# A minibinder against a Wallemia lipoate-protein ligase

Target, putative lipoate-protein ligase A from Wallemia: MSTLMSFLAVARSARCYSTLVKPQSEVTEALAYVSHSKDPWFNLAFEDWLFRTSSKPSHVLFLYRNTPSVIIGRNQNPWNEMDLKTMKSLDIPFIRRRSGGGTVFHDLGNTNYSVMMPQSVFNRRDNAQLVASALNKLDVPASVNERHDIVVDGYKISGSAFKLTSSRAYHHGTMLLNSNIKTLSQALKNPNQSLVTKGVPSVRSPVKNVVDWQPNITHETFVDAIIKRFKEHHKMGKNTVVSNIDESLLEKDVSEQVTKLKDELQEWSWHYGQTPEFTNTVDTTIEGQKYVAEIKSKHGRITELSVSNCPEELIGQFSEKKYGFIRLEDIKTRNKLEESIVEWLIECM

Starting binder, 84 residues: DDDDDDDLDLEVFFPFGMSDEAVDLIMLKIINKLIKRGLSKKSMRFLSQIFGDELEYYMELVQDPEIRKEIEADDADDSYLRVR

The two are predicted to dock like this:
């Protein structure tokens, strides 16, 4: 683990604090990072870097937003969560994050906030209330309900995630300020089902954008309000060092560590190869003959392929090839019928 | 010290549009998984930190045999909940 550069980023903040004489209180670092990057690969890598490398006693706030992108959980199947061909046509990337959970859509009207802290001081309701109170300062009548959702007039306006480890905790949230709901619908194959587990009710709660109550709210005014409440939230918060960052504003060693994490997210072996085993069963009719195919994939590679009425010599060529990355020229065919079968199989991936 | 269970990690995800019923099911699964792991001082602290004033309500619900049967039948933790 390359922790040196995280210590330099935190050490510069700590150096601002460490040159100050503190009365009787224990020294605790409080840091806020505002990303001006809109690149989801960078922002997610930086968020990961912050959590891995922030010091045990520190309180860290990270605020960012992304251009349109789909974020899937560690163990999700991208071919099941979205129509990848449609995503490419819309120029919307997908990212497999390191954490679990379900598929979410990010755009510039969706502000993300992460609050990281010592595990011992984590309080889920307090974290939600910090955000709701920031919205109240902007004249949005938000409150925290009994389920610790942030709501306005019964509408949930934020998604959340949290993690508790032995030493650290985080609360992550997504705030719909002015998100493009139409793009969300196009990005997801079945948006109503991607949010539930087996046995969980499928009825969805309605969501709305915060601009419905405060048309003047912006990413910037929300970010400023959150930072203000973060400074008021804990006893060392008034000493919070605020850093504006992007790809060009990181010290060299931090930039190298974040770039490494970003590159790891983009590697095929993670991006697609982390996909759990699955089977795709399809059929078609070509020149009056029915063909039924069963395509099995593990770690993003075809492990078994059976096709009715097809020679093993043709079908065996698919073995170990990357699911969804096969070109017609990668498969030898003897005639136009075989070429049509291969084209069909490729189109189904 | 009684808080030596340093292995306990908990990750929970509540995406947009999740119904109240789905949220309740996940909350009950958190409790059930911690009970199965064996409630320690750290587990009880996590429950207090996560549930706040609502902990007693959910602890009563998880005792209902029909609710317990439902949450044990759906014990996957890979989409919205992970406990180690």
């Amino acid at each position: 683990m390359s922790t040196l550069m995280s210590f330099l980023a935190v050490a510069r903040s700590a150096r601002c604090y460490s040159t100050l004489v503190k009365p009787q209180s224990e020294v605790t670092e409080a840091l806020a990072y505002v990303s001006h990057s809109k690149d989801p690969w960078f922002n997610l890598a930086f968020e990961d870097w912050l959590f891995r490398t922030s010091s045990k006693p520190s309180h860290v706030l990270f605020l960012y937003r992304n251009t349109p992108s789909v974020i899937i959980g560690r163990n999700q199947n991208p071919w099941n969560e979205m129509d990848l061909k449609t995503m490419k046509s819309l120029d919307i990337p997908f990212i497999r994050r390191r954490s679990g959970g379900g598929t979410v859509f990010h755009d510039l009207g969706n502000t993300n906030y992460s609050v990281m802290m010592p595990q011992s001081v984590f309080n889920r309701r307090d974290n939600a209330q910090l955000v709701a109170s920031a919205l109240n300062k902007l004249d949005v009548p938000a409150s925290v309900n009994e389920r610790h959702d942030i709501v306005v007039d019964g509408y949930k306006i934020s998604g959340s995630a949290f993690k508790l480890t032995s030493s650290r905790a985080y609360h992550h949230g997504t705030m719909l300020l002015n998100s493009n709901i139409k793009t969300l619908s196009q990005a997801l194959k079945n948006p109503n089902q991607s949010l539930v587990t087996k046995g969980v009710p499928s009825v969805r709660s309605p969501v709305k954008n915060v601009v419905d109550w405060q048309p003047n709210i912006t990413h910037e005014t929300f970010v400023d309000a959150i930072i203000k409440r973060f400074k008021e939230h804990h006893k060392m918060g008034k000493n919070t060092v605020v850093s504006n960052i992007d790809e060009s504003l990181l010290e060299k060693d931090v930039s190298e560590q974040v770039t490494k994490l970003k590159d790891e997210l983009q590697e095929w072996s993670w991006h697609y190869g982390q996909t759990p085993e699955f089977t795709n069963t399809v059929d078609t009719t070509i020149e009056g003959q029915k063909y039924v195919a069963e395509i099995k994939s593990k770690h993003g590679r075809i492990t078994e392929l059976s096709v009715s009425n097809c020679p093993e010599e043709l079908i065996g060529q698919f073995s170990e090839k990357k699911y969804g990355f096969i070109r017609l020229e990668d498969i030898k065919t003897r005639n136009k019928l075989e070429e049509s079968i291969v084209e069909w199989l490729i189109e189904c991936m | 010290d009684d808080d030596d269970d340093d292995d306990l990690d908990l990750e929970v995800f509540f995406p947009f549009g999740m119904s109240d019923e789905a949220v309740d099911l996940i909350m009950l699964k958190i409790i059930n998984k911690l009970i199965k792991r064996g409630l320690s001082k750290k587990s009880m602290r996590f429950l207090s930190q996560i549930f706040g004033d609502e902990l007693e309500y959910y602890m009563e619900l998880v005792q209902d045999p029909e609710i317990r049967k439902e949450i044990e039948a759906d014990d996957a933790d890979d989409s919205y909940l992970r406990v180690r």

The binder's first strand pairs with the target's backbone at Ser160, Phe162 and Leu164. Binder Phe13 lies against a glycine-rich target loop, and binder Phe16 rests on target Ser158, Leu176 and Val207. The binder's first helix brings acidic side chains to target Arg147 and Lys156, while its second covers target Phe122, Phe162 and Leu164.

All structures and binding outcomes here are predicted, and none is measured. Each mutant is compared with the parent, meaning the best design up to that point.

## The glycine-rich loop and outlying helices

The first mutant has glutamine in place of Leu8, isoleucine in place of Phe13 and phenylalanine in place of Val23, and it comes out far behind in the prediction. Ile13 keeps target Gly101 and Ala161 and adds Gly100, but loses Gly102 and Val104. Residue 8 still only grazes the target, and residue 23 still leans on target Arg147. A branched side chain may fit the loop poorly, though the three effects cannot be separated.

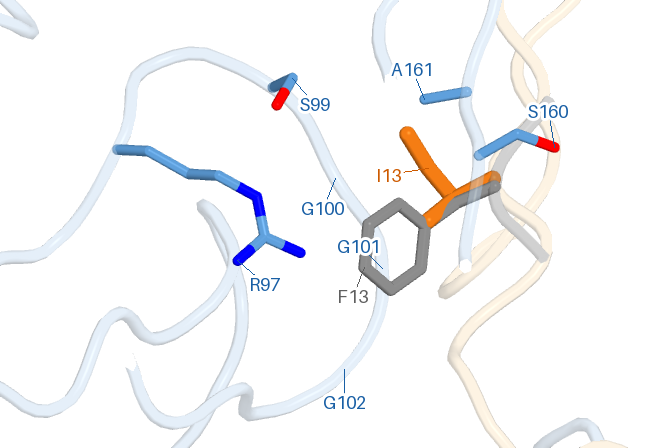
Isoleucine (orange) in place of binder Phe13 (gray), with target residues including Gly101, Gly102 and Ala161 in blue. These views use one predicted model apiece and draw its polar contacts as dashes; some don't hold up in repeat predictions, and the text doesn't count them.

Threonine in place of Asp77 gives a better predicted binder, which becomes the parent. Neither residue holds a steady contact with the target, but nearby binder Tyr80 now settles against target Gly101. The benefit may be indirect, through the seating of the binder's fifth helix.

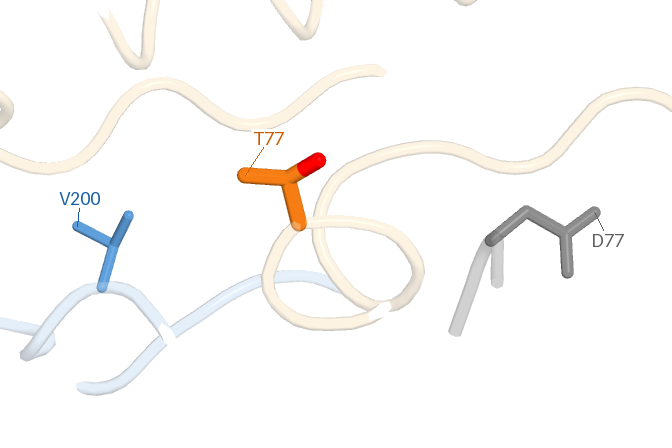
Threonine in place of binder Asp77 near target Val200, with the old binder overlaid on the new pose.

With tyrosine in place of Phe13, asparagine in place of Ala76 and tyrosine in place of Arg82, predicted affinity decreases. Tyr13 hydrogen-bonds to target His172 but leaves Arg97, Gly102 and Val104. Tyr82 replaces a like-charge approach to target Arg74 with packing, and residue 76 stays out of contact. These local gains come with a different binding pose, which may be a poorer fit overall.

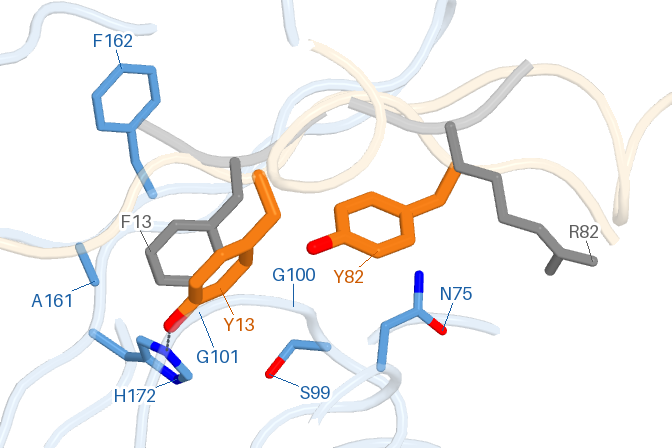
Tyrosines in place of binder Phe13 and Arg82 near target Gly100, Ala161 and His172, with the old binder overlaid on the new pose.

Glutamate in place of Tyr57 leaves predicted affinity about the same, and the parent stays. Neither side chain on this third-helix position engages the target steadily, which probably explains why so different a residue is tolerated.

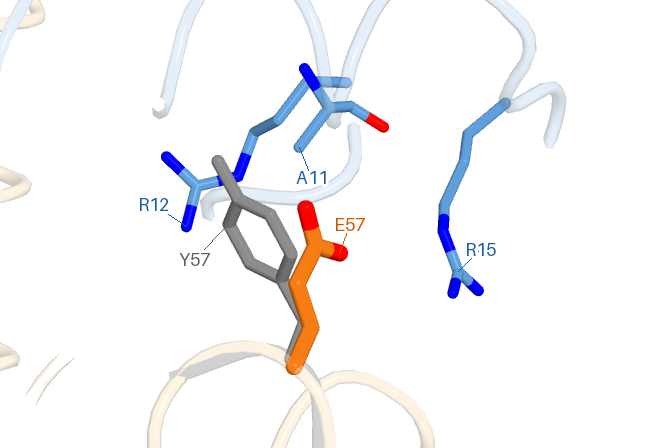
Glutamate in place of binder Tyr57, with target Ala11, Arg12 and Arg15 and the old binder overlaid on the new pose.

Glutamine in place of Phe13 comes out level in the prediction and is not carried forward. The ring packs against target Arg97, Gly101, Gly102, Val104 and Ala161. Glutamine keeps Gly101 and Ala161 and hydrogen-bonds to Arg97 and the Gly102 backbone, while binder Phe14 slips off target Phe162. Glycines leave their backbone accessible, so polar bonds plausibly make up for the lost packing.

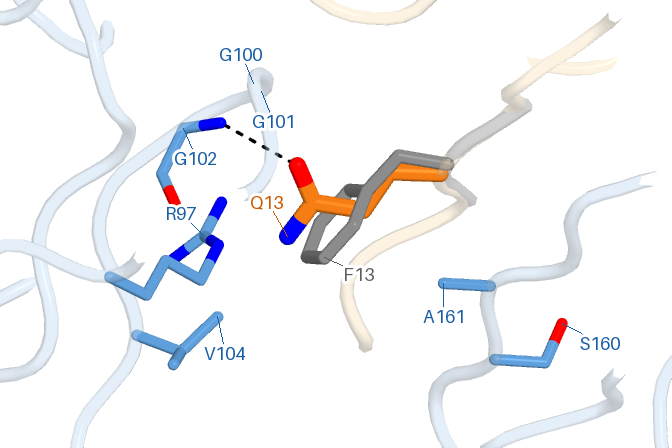
Glutamine in place of binder Phe13, beside target Arg97, Gly101, Gly102 and Ala161.

A mutant with arginine in place of Glu11, aspartate in place of Phe16 and lysine in place of Phe46 is a far poorer predicted binder. It cannot be placed reliably on the target, so only the parent's contacts offer clues. There, Glu11 forms salt bridges with target Arg74 and Lys163, Phe16 lies on target Ile157, Leu176 and Val207, and Phe46 meets target Gln119 and Leu164. Both reversing the charge and putting charges on nonpolar surfaces are likely to be costly.

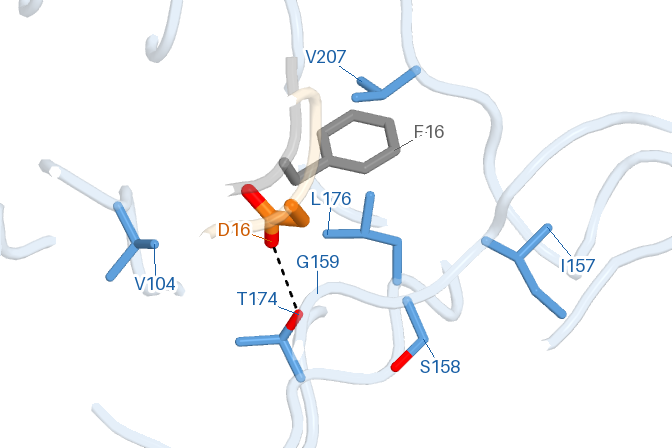
Aspartate in place of binder Phe16, with target Ile157, Ser158, Leu176 and Val207.

Predicted affinity decreases with threonine in place of Tyr80. The tyrosine lies against target Gly101 and Gly102, whereas threonine touches target Val196 instead. A broad ring can cover flat, exposed backbone, and the short side chain probably cannot do that job.

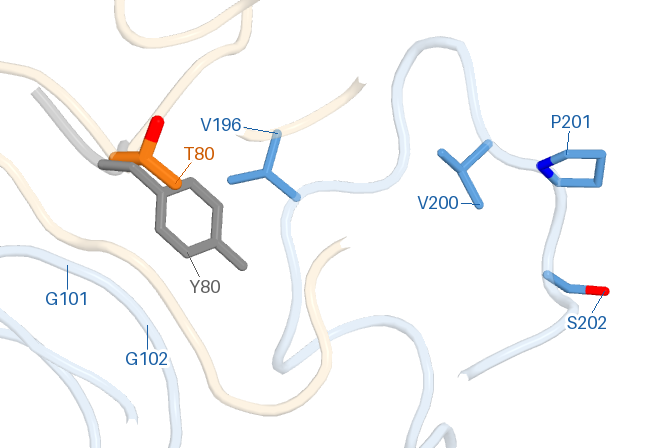
Threonine in place of binder Tyr80, with target Gly101, Gly102 and Val196.

## Around target Arg147 and Val200

Glutamate in place of Ala22 falls far behind in the prediction. The alanine, on the first helix, only brushes target Val200. Glutamate forms a salt bridge with target Arg147, and the binder adopts a different pose. Binder Asp20 and Asp24 already pair with that arginine, so another acid may compete with them and draw the helix out of position.

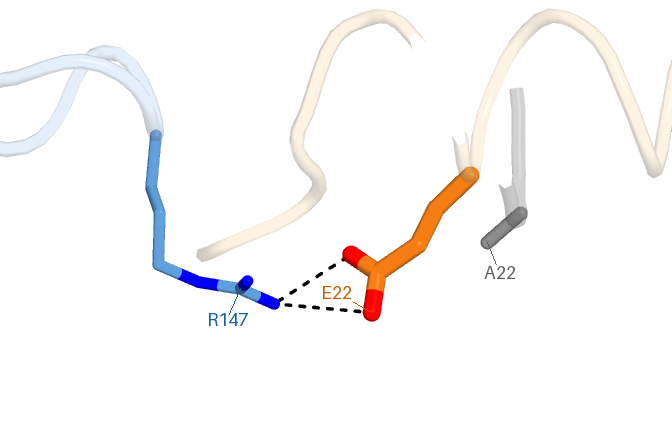
Glutamate in place of binder Ala22 beside target Arg147, with the old binder overlaid on the new pose.

Arginine in place of Ala76 makes little difference to predicted affinity and is not kept. The longer side chain reaches target Val200, where alanine has no lasting contact. This extra touch at the margin seems to add little.

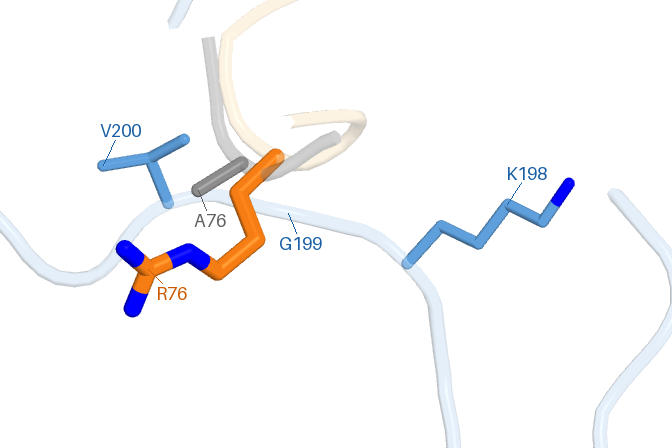
Arginine in place of binder Ala76, near target Lys198, Gly199 and Val200.

## The paired strands and their flanking loops

Aspartate in place of Phe14 produces a far poorer predicted binder. The backbone bond to target Ser160 survives, but ring packing on target Arg124 and Phe162 gives way to salt bridges with Arg124 and Lys156, close to the like charge of target Asp149. The pose shifts, binder Asp20 loses its bridge to Lys156, and binder Met27 leaves Arg124. The new charge pairs apparently cannot repay the packing and pairing they displace.

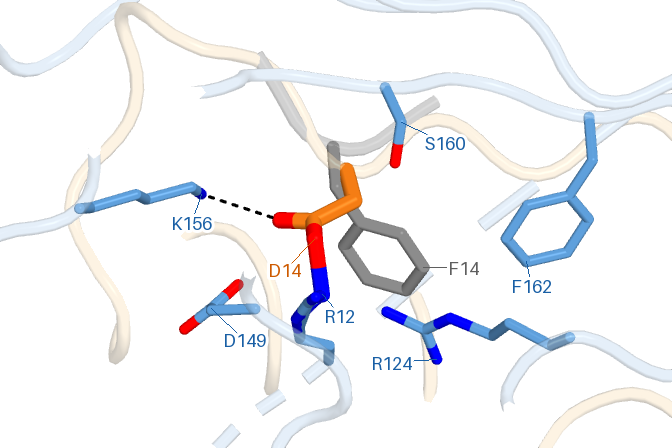
Aspartate in place of binder Phe14, among target Arg124, Asp149, Lys156 and Phe162.

Phenylalanine in place of Leu10, glutamine in place of Glu11 and isoleucine in place of Phe46 together come out behind in the prediction. Phe10 adds packing on target Phe162 and Leu164. Gln11 bonds to the backbone of target Gly100 but gives up the salt bridges to Arg74 and Lys163, and Ile46 scarcely reaches target Gln119 and Leu164. Either loss could outweigh the gains.

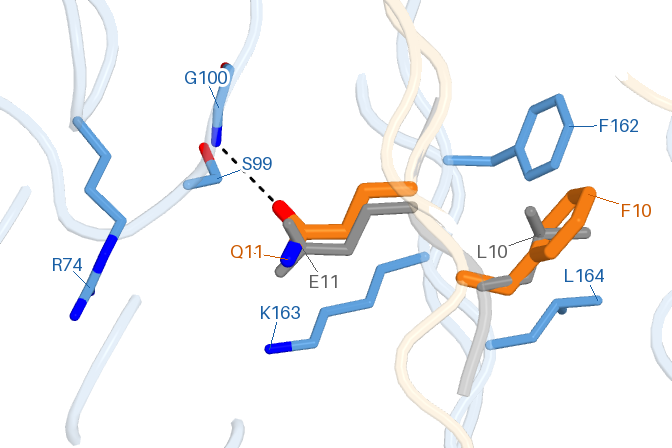
Glutamine in place of binder Glu11 and phenylalanine in place of Leu10, with target Arg74, Phe162, Lys163 and Leu164.

With glutamine in place of Glu11, leucine in place of Ile50 and valine in place of Ala76, predicted affinity decreases sharply. The salt bridges of residue 11 disappear again. Leu50 keeps a backbone hydrogen bond to target His148 but lies on Phe122 instead of Phe162 and Leu164, while Val76 picks up target Pro201. Uncovering the target strand may compound the loss of charge pairing, although neither change is tested alone.

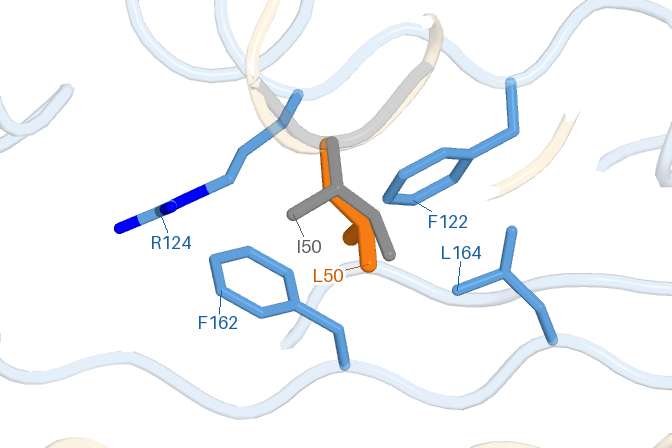
Leucine in place of binder Ile50, with target Phe122, Phe162 and Leu164.

The next mutant carries alanine in place of Val12, leucine in place of Phe14 and phenylalanine in place of Ile50, and is a much poorer predicted binder. The strand's backbone bonds persist, but Ala12 no longer packs against target Phe162 and Leu14 loses target Arg124. Phe50 meets Arg124 and Phe162 while leaving target Leu164. These binder side chains seem to fit as a cluster that a redistribution of bulk disturbs.

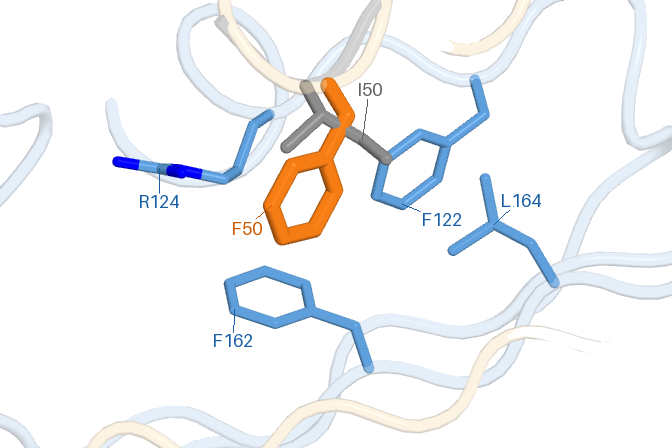
Phenylalanine in place of binder Ile50 near target Arg124, Phe162 and Leu164, with the old binder overlaid on the new pose.

Glutamate in place of Asp9 roughly ties with the parent in the prediction, so the parent stays. Both acids rest against target Thr165, and the added length appears to matter little. Binder Tyr80 gains a contact with target Val200 without evident benefit.

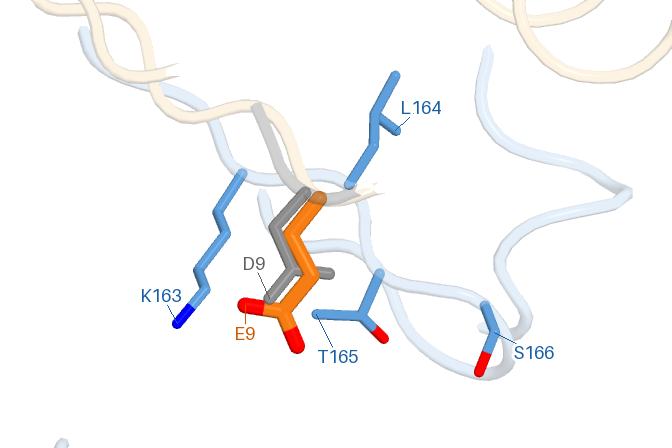
Glutamate in place of binder Asp9, beside target Leu164, Thr165 and Ser166.

With isoleucine in place of Leu10, glutamine in place of Phe13 and valine in place of Phe16, predicted affinity increases, and this mutant becomes the parent. Ile10 keeps the backbone bond to target Leu164, and Gln13 bonds to the backbone of target Gly102. Val16 touches the same target residues as the ring it replaces: Lys156, Ile157, Ser158, Leu176 and Val207. Binder Phe14 loses target Phe162.

Glutamine alone is neutral, which suggests a role for the other substitutions or for the combination. Isoleucine and valine both favor an extended backbone and might steady this segment, but the contacts do not explain the gain.

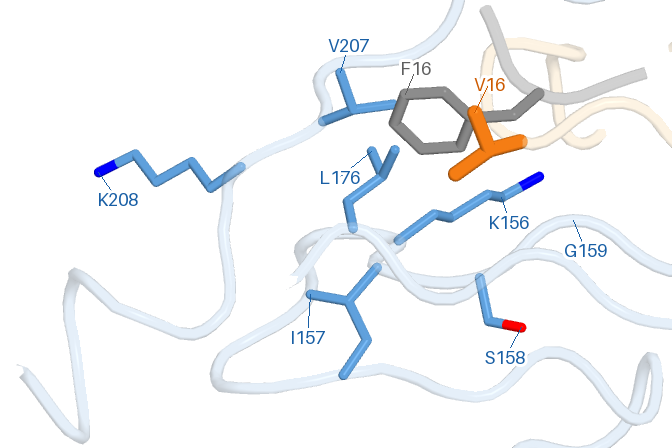
Valine in place of binder Phe16, among target Lys156, Ile157, Ser158, Leu176 and Val207.

Asparagine in place of Asp6, alanine in place of Leu8 and glutamine in place of Ala22 put the mutant far behind in the prediction. No dependable pose emerges. In the parent, Asp6 and Leu8 only skim the target around Ser166, and Ala22 has no steady partner, so the contacts leave the drop unexplained. The earlier glutamate result hints that position 22 tolerates long side chains poorly, but the loop substitutions could also contribute.

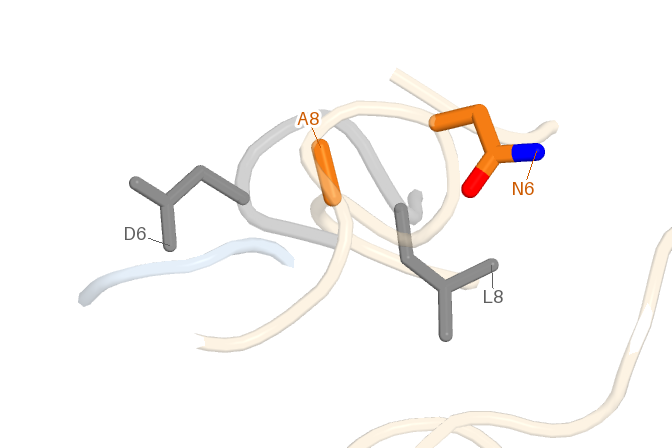
Alanine in place of binder Leu8 and asparagine in place of Asp6, with the mutant overlaid on the parent's pose and no target residue near enough to draw.

## The whole interface

The best design overall: DDDDDDDLDIEVQFPVGMSDEAVDLIMLKIINKLIKRGLSKKSMRFLSQIFGDELEYYMELVQDPEIRKEIEADDATDSYLRVR

It carries isoleucine in place of Leu10, glutamine in place of Phe13, valine in place of Phe16 and threonine in place of Asp77. It is a better predicted binder than the starting design, and its interface is modelled with confidence.

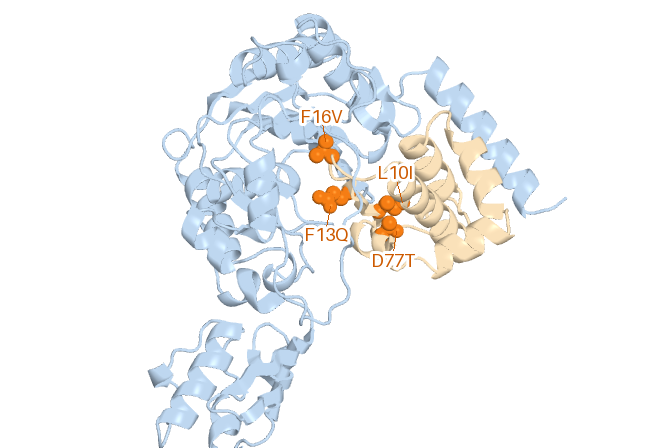
The final complex, with the target pale blue, the binder pale orange and the side chains that differ from the start as orange spheres.

The predictions favor a binder strand that pairs with target Leu164, Phe162 and Ser160 through the backbone of positions 10, 12 and 14. They favor phenylalanine at 14, against target Arg124, and tyrosine at 80, on the glycine-rich loop. Position 13 accepts either phenylalanine or glutamine, and threonine is preferred to aspartate at 77.

On the weaker evidence of combined substitutions, they also favor glutamate at 11, facing target Arg74 and Lys163, and a nonpolar residue at 16, where valine is large enough. Binder Val12, Phe46 and Ile50 appear worth keeping as a cover for target Phe162 and Leu164. Binder Asp20 and Asp24 pair with target Arg147, and binder Gln49 hydrogen-bonds around target Gln119, though none of these is varied.

Binder positions 9, 57 and 76 each tolerate the one substitution tried there alone. The predictions disfavor a long polar side chain at 22, an acid at 14 and probably charges at 16 and 46. A new salt bridge is no guarantee of higher predicted affinity on this target, particularly when it comes with a change of pose.